Editing an antibody Fv against a HicB family antitoxin

The target, a type II toxin-antitoxin system HicB family antitoxin from Actinomycetota, or possibly one domain of it: MNVRILHHHEPPYGWWFDSPDVPGLSGSADTLAVARGEAESVVRWHLTCEAEEAGLPAPDIAAVEFEHFVNDPAAAVPAAA

The starting antibody Fv: VH: EVQLVESGGGLVQPGGSLRLSCAASGFTFRLGQIHWVRQAPGKGLEWVAYINILIGLTSYADSVKGRFTISADTSKNTAYLQMNSLRAEDTAVYYCARGKEPNNNYLDYWGQGTLVTVSS VL: DIQMTQSPSSLSASVGDRVTITCRASQSVFNFLAWYQQKPGKAPKLLIYSTSKLASGVPSRFSGSRSGTDFTLTISSLQPEDFATYYCQQTRLLPLTFGQGTKVEIK

Co-folded model of the target and the binder:
């Protein structure tokens, strides 16, 4: 399963994120590095809650793959990989 | 089909105590977050307290810290607000409400409220 | 603590009018802002979360927007059922804080 995470930079206040693949997912952090880790943790939490509420088996949260994107119009430099 | 039902409101003297209950249904209670929000007669909304049930994390408004305690009993799908050392300014309708997202604290379902009156 | 300053405190409008309500945060809340509708004698109802996302079942005449720390709720064509008090709430940091409310009266 692949989850896209969009990170939005708002200097000097920090970063916030959402996802087109997990409606309602959001959060924030002071740095992009922290925001990446927080976003993955929150997605795994969300998937676990959805499965439990649907009466489904716990998902394989270790198998979830993430694509992180930076949506920062002020930054013209392409992501390094 | 998410429902939250408050109970336990009533008339109490200053310095007294009261325990409110929030009976929950239609979602997995142990994975939820429950907030208490109050509204004094003719006034706006004031956040009071929160519990993340799974991890037991709690937080309180400064106006109630040390006097109010939020808790949850997962065997009864019920959250509680223990209110001690009550004051006239605690008079309000008390709502319980569900927070859905761990890092974005909007309240998507609300109970109908229970009235607490603190008066001599 | 983050203070939320809401304006106006009340307004009167006719059915079909465009209505705007504003809310200003005392510090950044990113897009973590919700709007609630409350009718007399009823609990609040979530209208909008994350600045602009409509809660389930909310009519598309309701919309939200942001400019920095200023947030706007817009009702594009006021309906009789929109008579209510509206509250903003920052959802970023505990303690959660609400604006003081805006009462919308239908002429």
């Amino acid at each position: 399963m692949n989850v896209r995470i969009l990170h939005h930079h708002e200097p000097p206040y920090g970063w916030w994120f959402d996802s087109p693949d997990v409606p309602g997912l959001s959060g924030s952090a002071d740095t992009l590095a922290v925001a990446r880790g927080e976003a993955e943790s929150v997605v795994r939490w969300h998937l676990t809650c959805e499965a439990e509420e649907a009466g489904l088996p716990a998902p394989d949260i270790a198998a979830v793959e993430f694509e992180h994107f930076v949506n920062d119009p002020a930054a013209a430099v392409p992501a390094a990989a | 089909e998410v429902q939250l039902v408050e109970s336990g409101g009533g008339l109490v003297q200053p310095g007294g105590s009261l325990r409110l209950s929030c009976a929950a249904s239609g979602f997995t209670f142990r994975l939820g977050q429950i907030h208490w929000v109050r509204q004094a007669p003719g006034k706006g909304l004031e956040w009071v307290a929160y519990i993340n049930i799974l991890i037991g994390l709690t937080s309180y408004a400064d106006s109630v810290k040390g006097r109010f305690t939020i808790s949850a009993d997962t065997s009864k799908n019920t959250a509680y607000l223990q209110m001690n050392s009550l004051r006239a300014e605690d008079t309000a309708v008390y709502y319980c409400a569900r927070g859905k997202e761990p890092n974005n604290n909007y309240l998507d379902y609300w109970g109908q409220g229970t009235l607490v009156t603190v008066s001599s | 603590d983050i203070q939320m300053t809401q304006s106006p405190s009340s307004l009167s409008a006719s059915v079909g009018d465009r209505v705007t309500i504003t809310c200003r945060a005392s510090q950044s809340v990113f897009n973590f802002l919700a709007w609630y509708q409350q009718k007399p004698g009823k609990a609040p109802k979530l209208l909008i979360y994350s600045t602009s996302k409509l809660a389930s079942g909310v009519p598309s005449r309701f919309s939200g927007s942001r400019s920095g720390t200023d947030f706007t709720l817009t009702i594009s064509s006021l309906q009789p059922e929109d008579f209510a008090t509206y509250y903003c709430q920052q959802t970023r940091l505990l303690p959660l804080t609400f604006g003081q409310g805006t009462k919308v009266e239908i002429k």

The prefixes H: and L: mark the antibody's heavy and light chains, each numbered sequentially, and residues without a prefix belong to the target. Nothing here is measured; the structures and binding effects are all computed predictions.

The site spans strands carrying E10, Y13, W16, G27 and S28, loop residues P23, G24 and S26, and a helical face running from E38 through V42 and W45 to E53. At the start, CDR-L1 lies on the strands, CDR-H1 meets the helix around E52, and CDR-H3 reaches both helix and loop. Each variant is compared with the baseline, the best design so far.

The first variant combines H:N103Y, H:N104D and L:F32L, and its predicted affinity is lower than the baseline's. In the baseline, H:N103 only grazes the target, H:N104 hydrogen-bonds to S26, and L:F32 rests on W16, S26, G27 and S28. Leucine offers less flat surface than phenylalanine, which may matter here, but the variant has no reliable docked position to inspect.

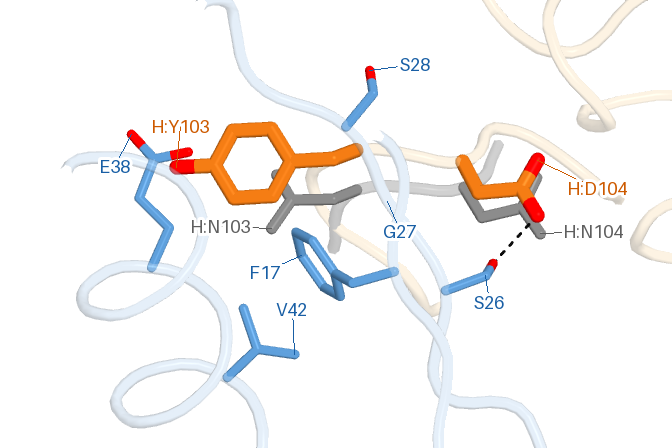
H:N103Y and H:N104D near S26, G27, E38 and V42, with old side chains gray, new ones orange and target residues blue. Throughout, dashed lines are the polar contacts of just the one model drawn; the text follows the consensus of the predictions, so the two can differ.

The variant with H:F27Y, H:T28S, H:R98S and H:P102F is classed as affinity-lowering in the prediction. H:P102 sits against V42 and W45, whereas the larger phenylalanine merely brushes V42. H:S28 contacts E53 in place of E52, positions H:27 and H:98 lose their faint touch on E53, and the hydrogen bond from H:E101 to target histidine H46 goes. The hold on the helix appears to loosen.

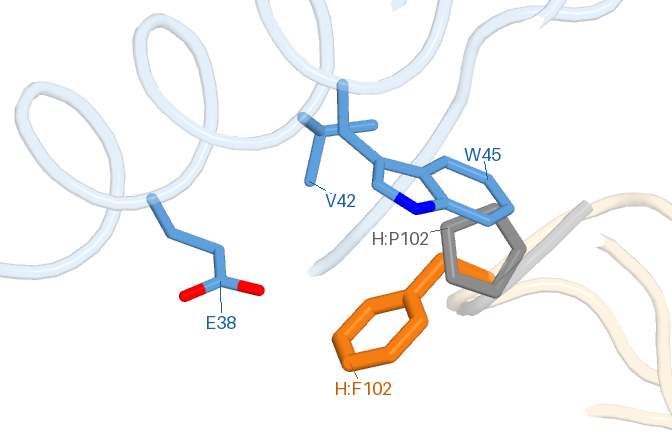
H:P102F beside E38, V42 and W45.

Together, H:F27L, H:R30Y, H:P102I and L:Y49Q compromise predicted affinity. Tyrosine cannot keep the salt bridge from H:R30 to E52, H:I102 retains W45 but not V42, and H:L27 no longer reaches E53. L:Q49 still meets G24. H:K100 gains a salt bridge to E50 while H:L31 leaves C49, so the new charge pair seems insufficient to offset the losses.

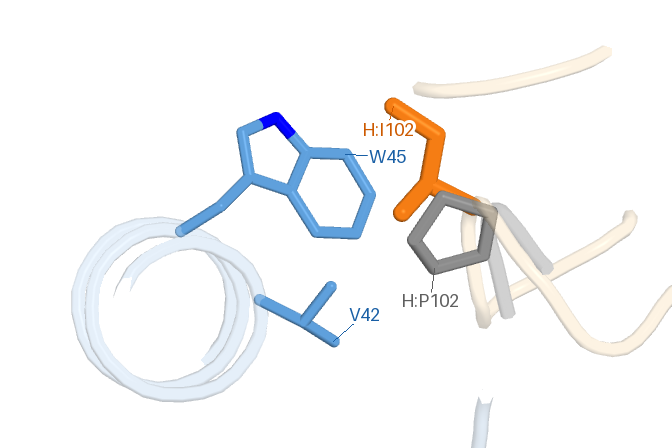
H:P102I beside V42 and W45.

With H:N103Y, L:F30M and L:N31G, modelled binding suffers badly. The baseline's L:F30 spreads across E10, Y13, G14, W16 and S28, with L:N31 also against W16. A flexible methionine and a glycine would plausibly cover this patch poorly, though the variant's placement is too uncertain to show it.

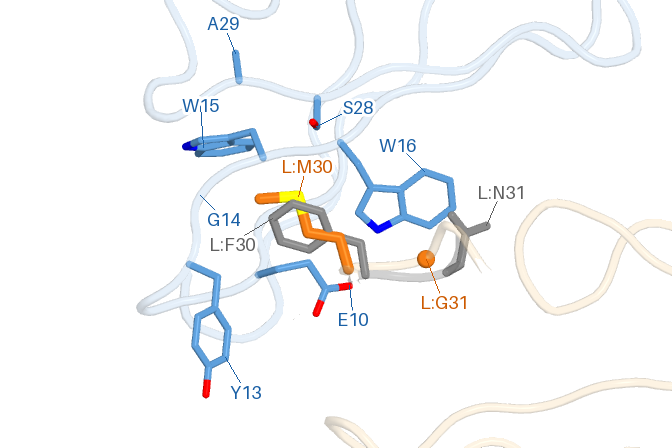
L:F30M and L:N31G near Y13, G14 and W16.

Against the baseline, H:N52L, H:E101S, H:N104T and L:N31D come out far worse in the computation. H:N52 has no stable contact to lose, but the other edits alter the residues that bond to H46 and S26 and lean on W16. Aspartate also brings negative charge toward an acidic target. No trustworthy complex emerges, so the cause stays open.

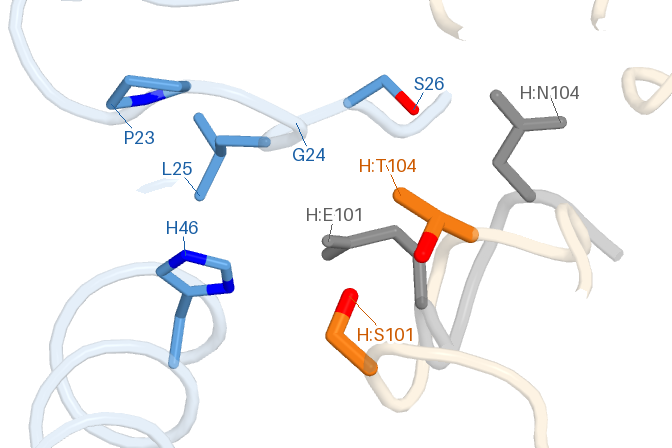
H:E101S and H:N104T near G24, S26 and H46.

For H:P102R, L:S28T and L:F30R, predicted affinity is much lower. Arginines replace both the proline on V42 and W45 and the phenylalanine on the strands, while threonine alters a contact with Y13. The docking is unresolved, but burying charges on these largely nonpolar patches would probably be costly.

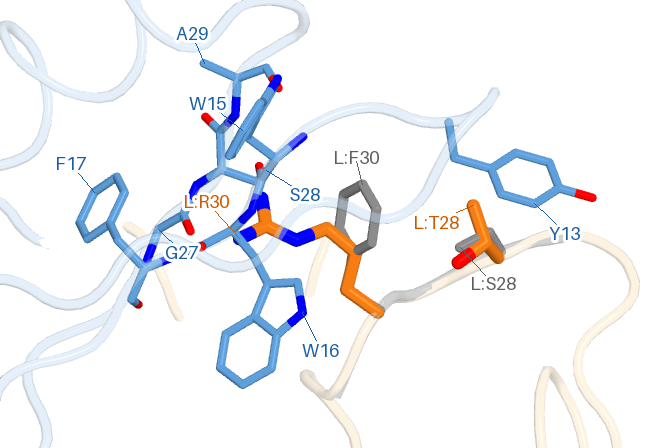
L:F30R and L:S28T near Y13 and W16, with the variant laid onto the earlier design's pose.

The set H:T28A, H:R30S, H:N103Y and L:F32L is predicted to be affinity-lowering. H:Y103 settles against E38 and V42, and the light chain gains hydrogen bonds to E10, S26 and the G24 backbone. However, L:L32 keeps S26 and G27 while giving up W16 and S28, and the shortened CDR-H1 side chains lose most of their grip on E52. H:N104 also loses its bond to S26, and heavy-chain packing on C49 and G24 falls away. These losses could mask any benefit from the tyrosine.

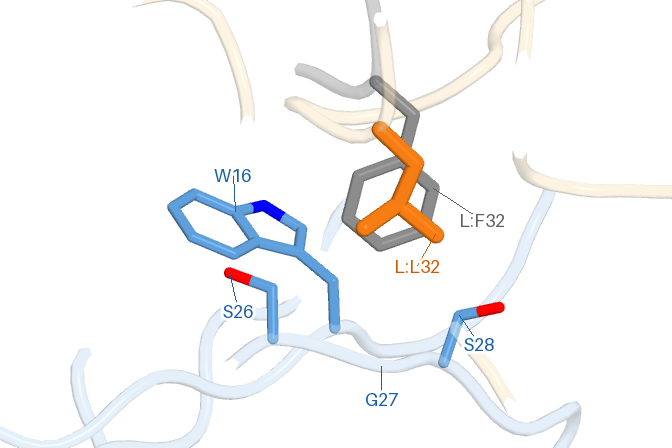
L:F32L beside W16, S26, G27 and S28.

The edits H:T28A, H:P102N, L:F30E and L:F32W severely compromise computed affinity, and the model cannot place the antibody with confidence. The original residues cover E52, V42, W45 and the strands around W16. Glutamate at L:30 would put a negative charge near E10, and tryptophan may be too bulky at L:32, but neither idea is tested alone.

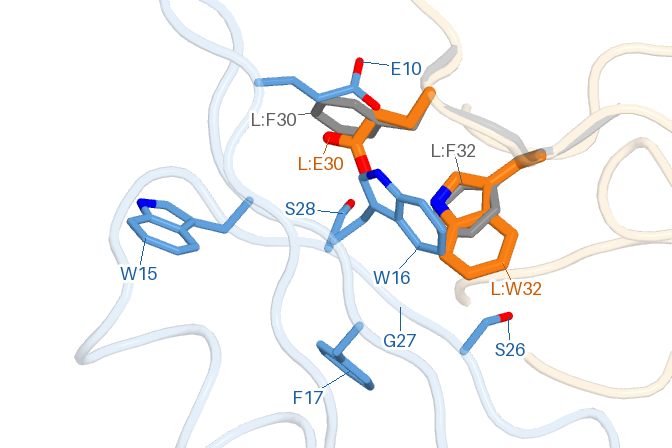
L:F30E and L:F32W near E10, W16 and S28, with the variant laid onto the earlier design's pose.

With H:L54Y, H:E101N, H:N103Y and L:K53R, predicted binding improves. H:Y103 lies on G27 and V42 and hydrogen-bonds to E38, a plausible fit for a ring tipped with a hydroxyl. H:N101 trades the glutamate's G24 and H46 contacts for a bond to the S26 backbone. H:Y54 stays on W45, L:R53 reaches P23, L:Q27 picks up Y13, and L:S28 bonds to E10, although H:P102 leaves the helix.

Unlike the earlier variants with H:N103Y, this one leaves CDR-L1 intact, which may let the tyrosine pay off, though the credit belongs to the group. All four edits enter the baseline.

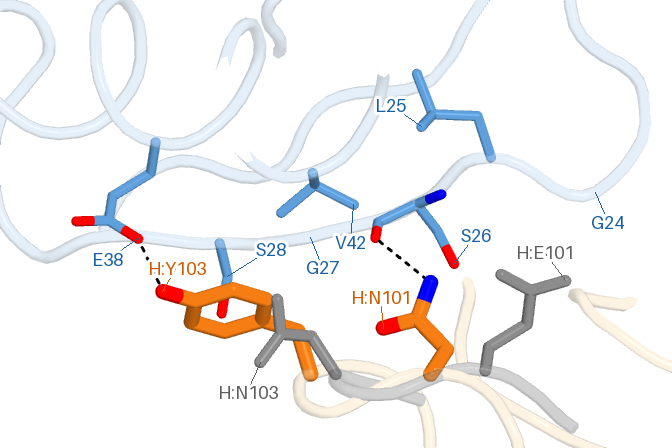
H:N103Y and H:E101N beside S26, G27, E38 and V42.

Next to this new baseline, H:Y54M, H:N101D, H:Y103F and L:S28Y are computed to be worse. H:F103 keeps G27 and V42 but has no hydroxyl for E38. H:M54 still meets W45, H:D101 keeps the backbone bond and adds one to H46, and L:Y28 keeps E10 and Y13. Elsewhere, L:Q27 leaves Y13 and L:R53 leaves P23. The missing E38 bond is a reasonable suspect, though not the only one.

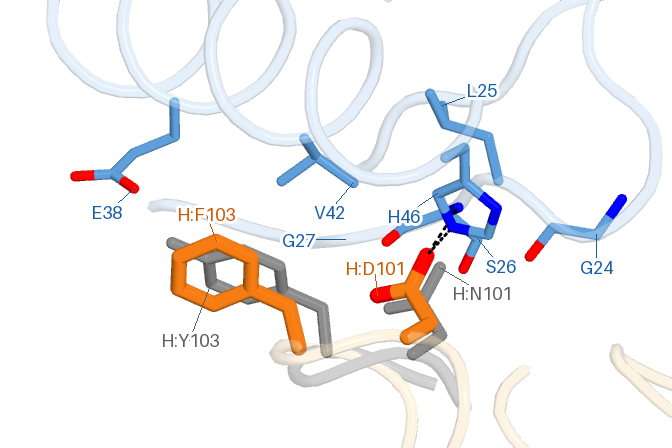
H:Y103F and H:N101D beside S26, E38, V42 and H46.

For H:T28A, H:I55D and H:N104D, predicted affinity is similar to the baseline's. Alanine loses the threonine's hydrogen bond to E52 but still touches it, and H:F27 now rests on E53. Position H:55 stays clear of the target, and H:D104 preserves the bond to S26, suggesting that aspartate can stand in for asparagine here. The edits are not carried forward.

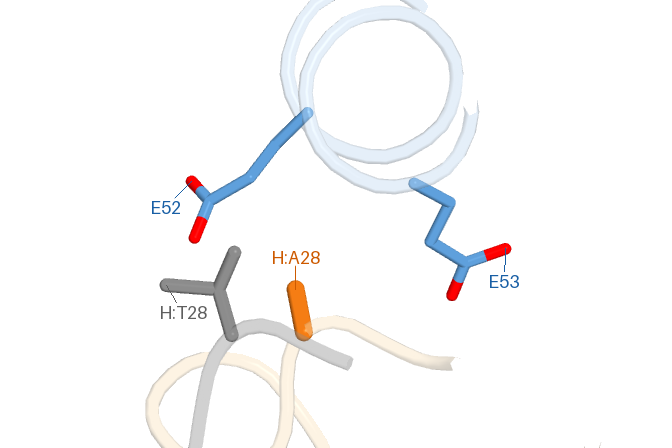
H:T28A beside E52 and E53.

The combination H:F27Y, H:L31E and L:R53V is rated affinity-enhancing in the prediction. H:Y27 skims E53 just as the phenylalanine does, H:E31 gives up the leucine's contact with W45, and L:V53 sits on G24 instead of P23. H:K100 now lies against W45 and H:Y103 extends to S28, while H:T28 stops packing on E52 and H:Y54 leaves W45. The edited residues' own contacts hardly explain the gain, which may come from CDR-H3 seating better. All three edits join the baseline.

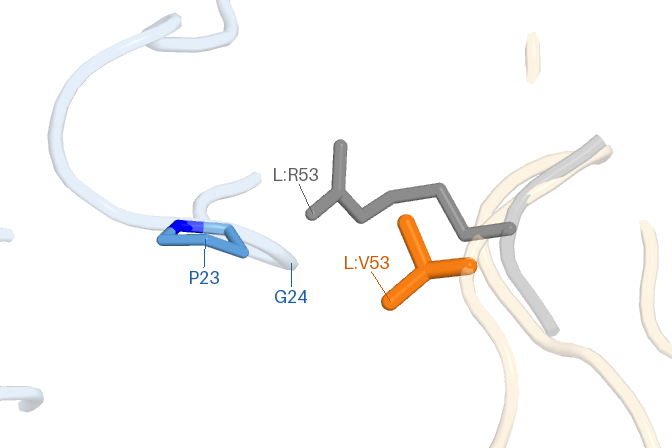
L:R53V beside P23 and G24.

Together, H:N101Y, H:P102T, H:Y103F and L:Y49H sharply compromise predicted affinity. The baseline's H:N101 bonds to the backbone and side chain of S26 and touches W45; tyrosine abandons these for H46. H:F103 loses E38 and S28, H:K100 leaves W45, and H:N104 no longer packs against S26. H:T102 remains out of contact, and L:H49 keeps G24. The likely problem is a disrupted polar network around CDR-H3.

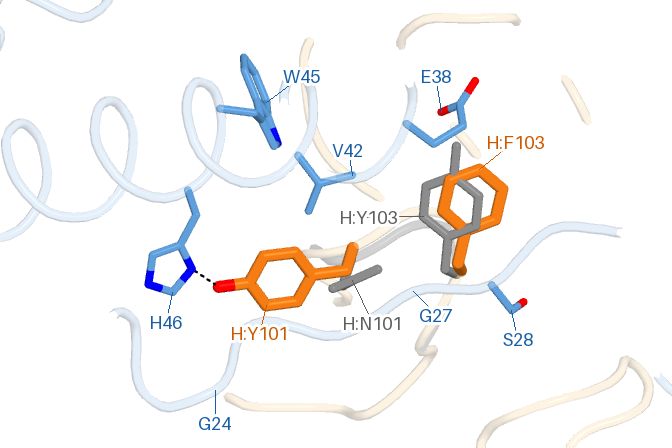
H:Y103F and H:N101Y near E38, V42, W45 and H46.

With H:E31Y, H:K100V, H:N104T and L:R92L, modelled binding suffers greatly. H:Y31 gains C49 and a hydrogen bond to E52, H:R30 pairs with E52, and H:P102 returns to W45. But H:K100 lays its long chain on W45 and C49 and pairs its charge with E53, whereas valine scarcely reaches W45. L:L92 loses the arginine's packing and backbone bond at Y13. H:T104 and H:N101 stop hydrogen-bonding to S26, as does H:T28 to E52. Gains at CDR-H1 apparently cannot repay these losses.

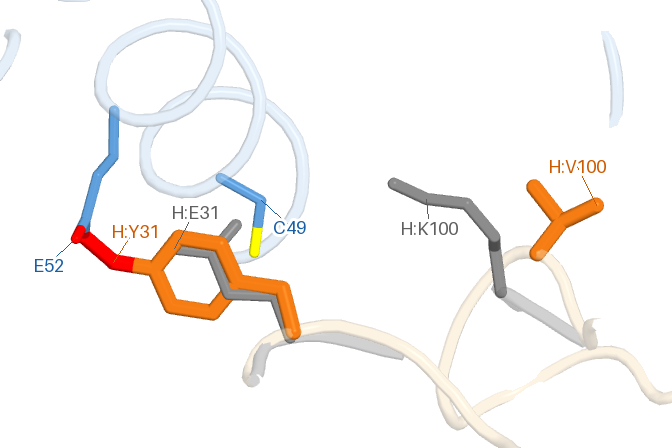
H:E31Y and H:K100V near C49 and E52, with the old binder laid onto the new pose.

Relative to the baseline, H:R98Y, L:S28I and L:F30R are predicted to be far worse. They remove the charge that pairs with E53, the hydroxyl that bonds to E10, and the ring on the strands. Any of these could matter, and no dependable arrangement of the complex is found.

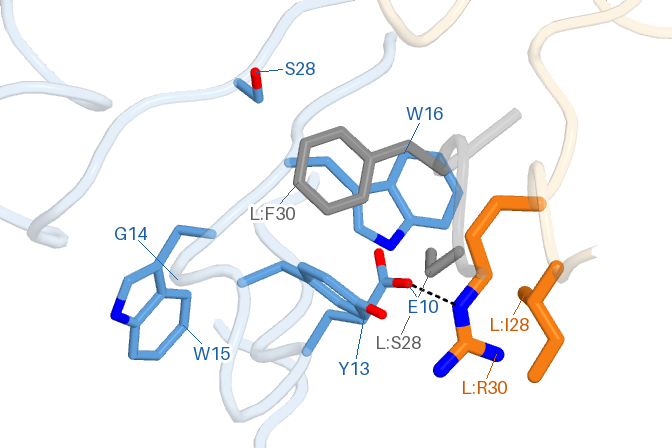
L:F30R and L:S28I near E10, Y13 and W16.

For H:N104S, L:F30K, L:N31T and L:Y49L, computed affinity is much lower. The replaced residues contact S26, the strand patch, W16 and G24, respectively, and the new contacts are unknown because the docking is again uncertain. Every variant that replaces L:F30 ends this way, which points to that ring, although other edits always accompany its loss.

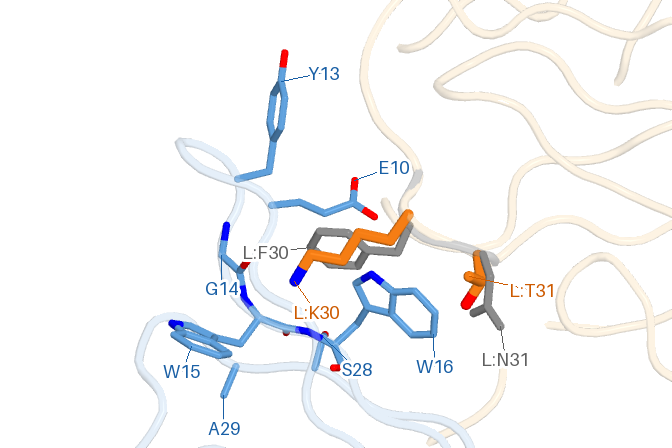
L:F30K and L:N31T near Y13 and W16, with the variant laid onto the earlier design's pose.

The best design overall carries H:F27Y, H:L31E, H:L54Y, H:E101N, H:N103Y and L:K53V. It is predicted to bind far better than the start, with moderate confidence in the modelled interface.

Its sequence: VH: EVQLVESGGGLVQPGGSLRLSCAASGYTFREGQIHWVRQAPGKGLEWVAYINIYIGLTSYADSVKGRFTISADTSKNTAYLQMNSLRAEDTAVYYCARGKNPYNNYLDYWGQGTLVTVSS VL: DIQMTQSPSSLSASVGDRVTITCRASQSVFNFLAWYQQKPGKAPKLLIYSTSVLASGVPSRFSGSRSGTDFTLTISSLQPEDFATYYCQQTRLLPLTFGQGTKVEIK

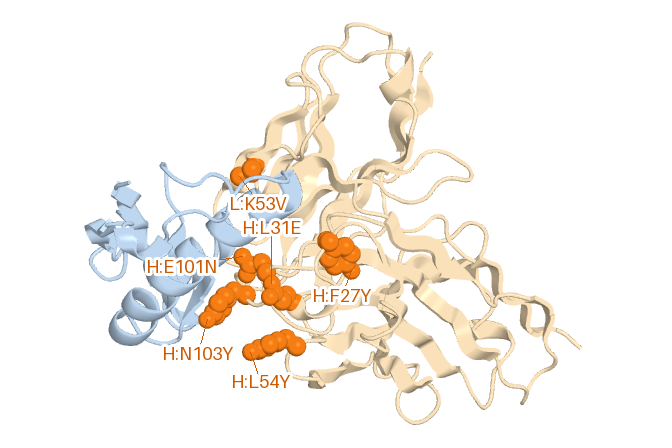
The whole final complex, with the target pale blue, the binder pale orange, and side chains that differ from the start as orange spheres.

The predictions favor phenylalanines at L:30 and L:32 on the strand surface around W16, supported by L:N31, with L:S28 and L:R66 engaging E10 and L:R92 holding Y13. In CDR-H3 they favor small hydrogen-bonding side chains facing S26, namely asparagine at H:101 and asparagine or aspartate at H:104, and a tyrosine at H:103 that covers V42 and reaches E38. The helix appears to suit long basic residues, with H:K100 lying across W45 and C49 and joining H:R98 at E53. No edit is tested alone, so these preferences are inferences. On that basis, the predictions argue against charged or flexible replacements for L:F30, leucine at L:32, a bulky residue at H:101, removing the H:Y103 hydroxyl, and swapping the basic residues at the interface for uncharged ones.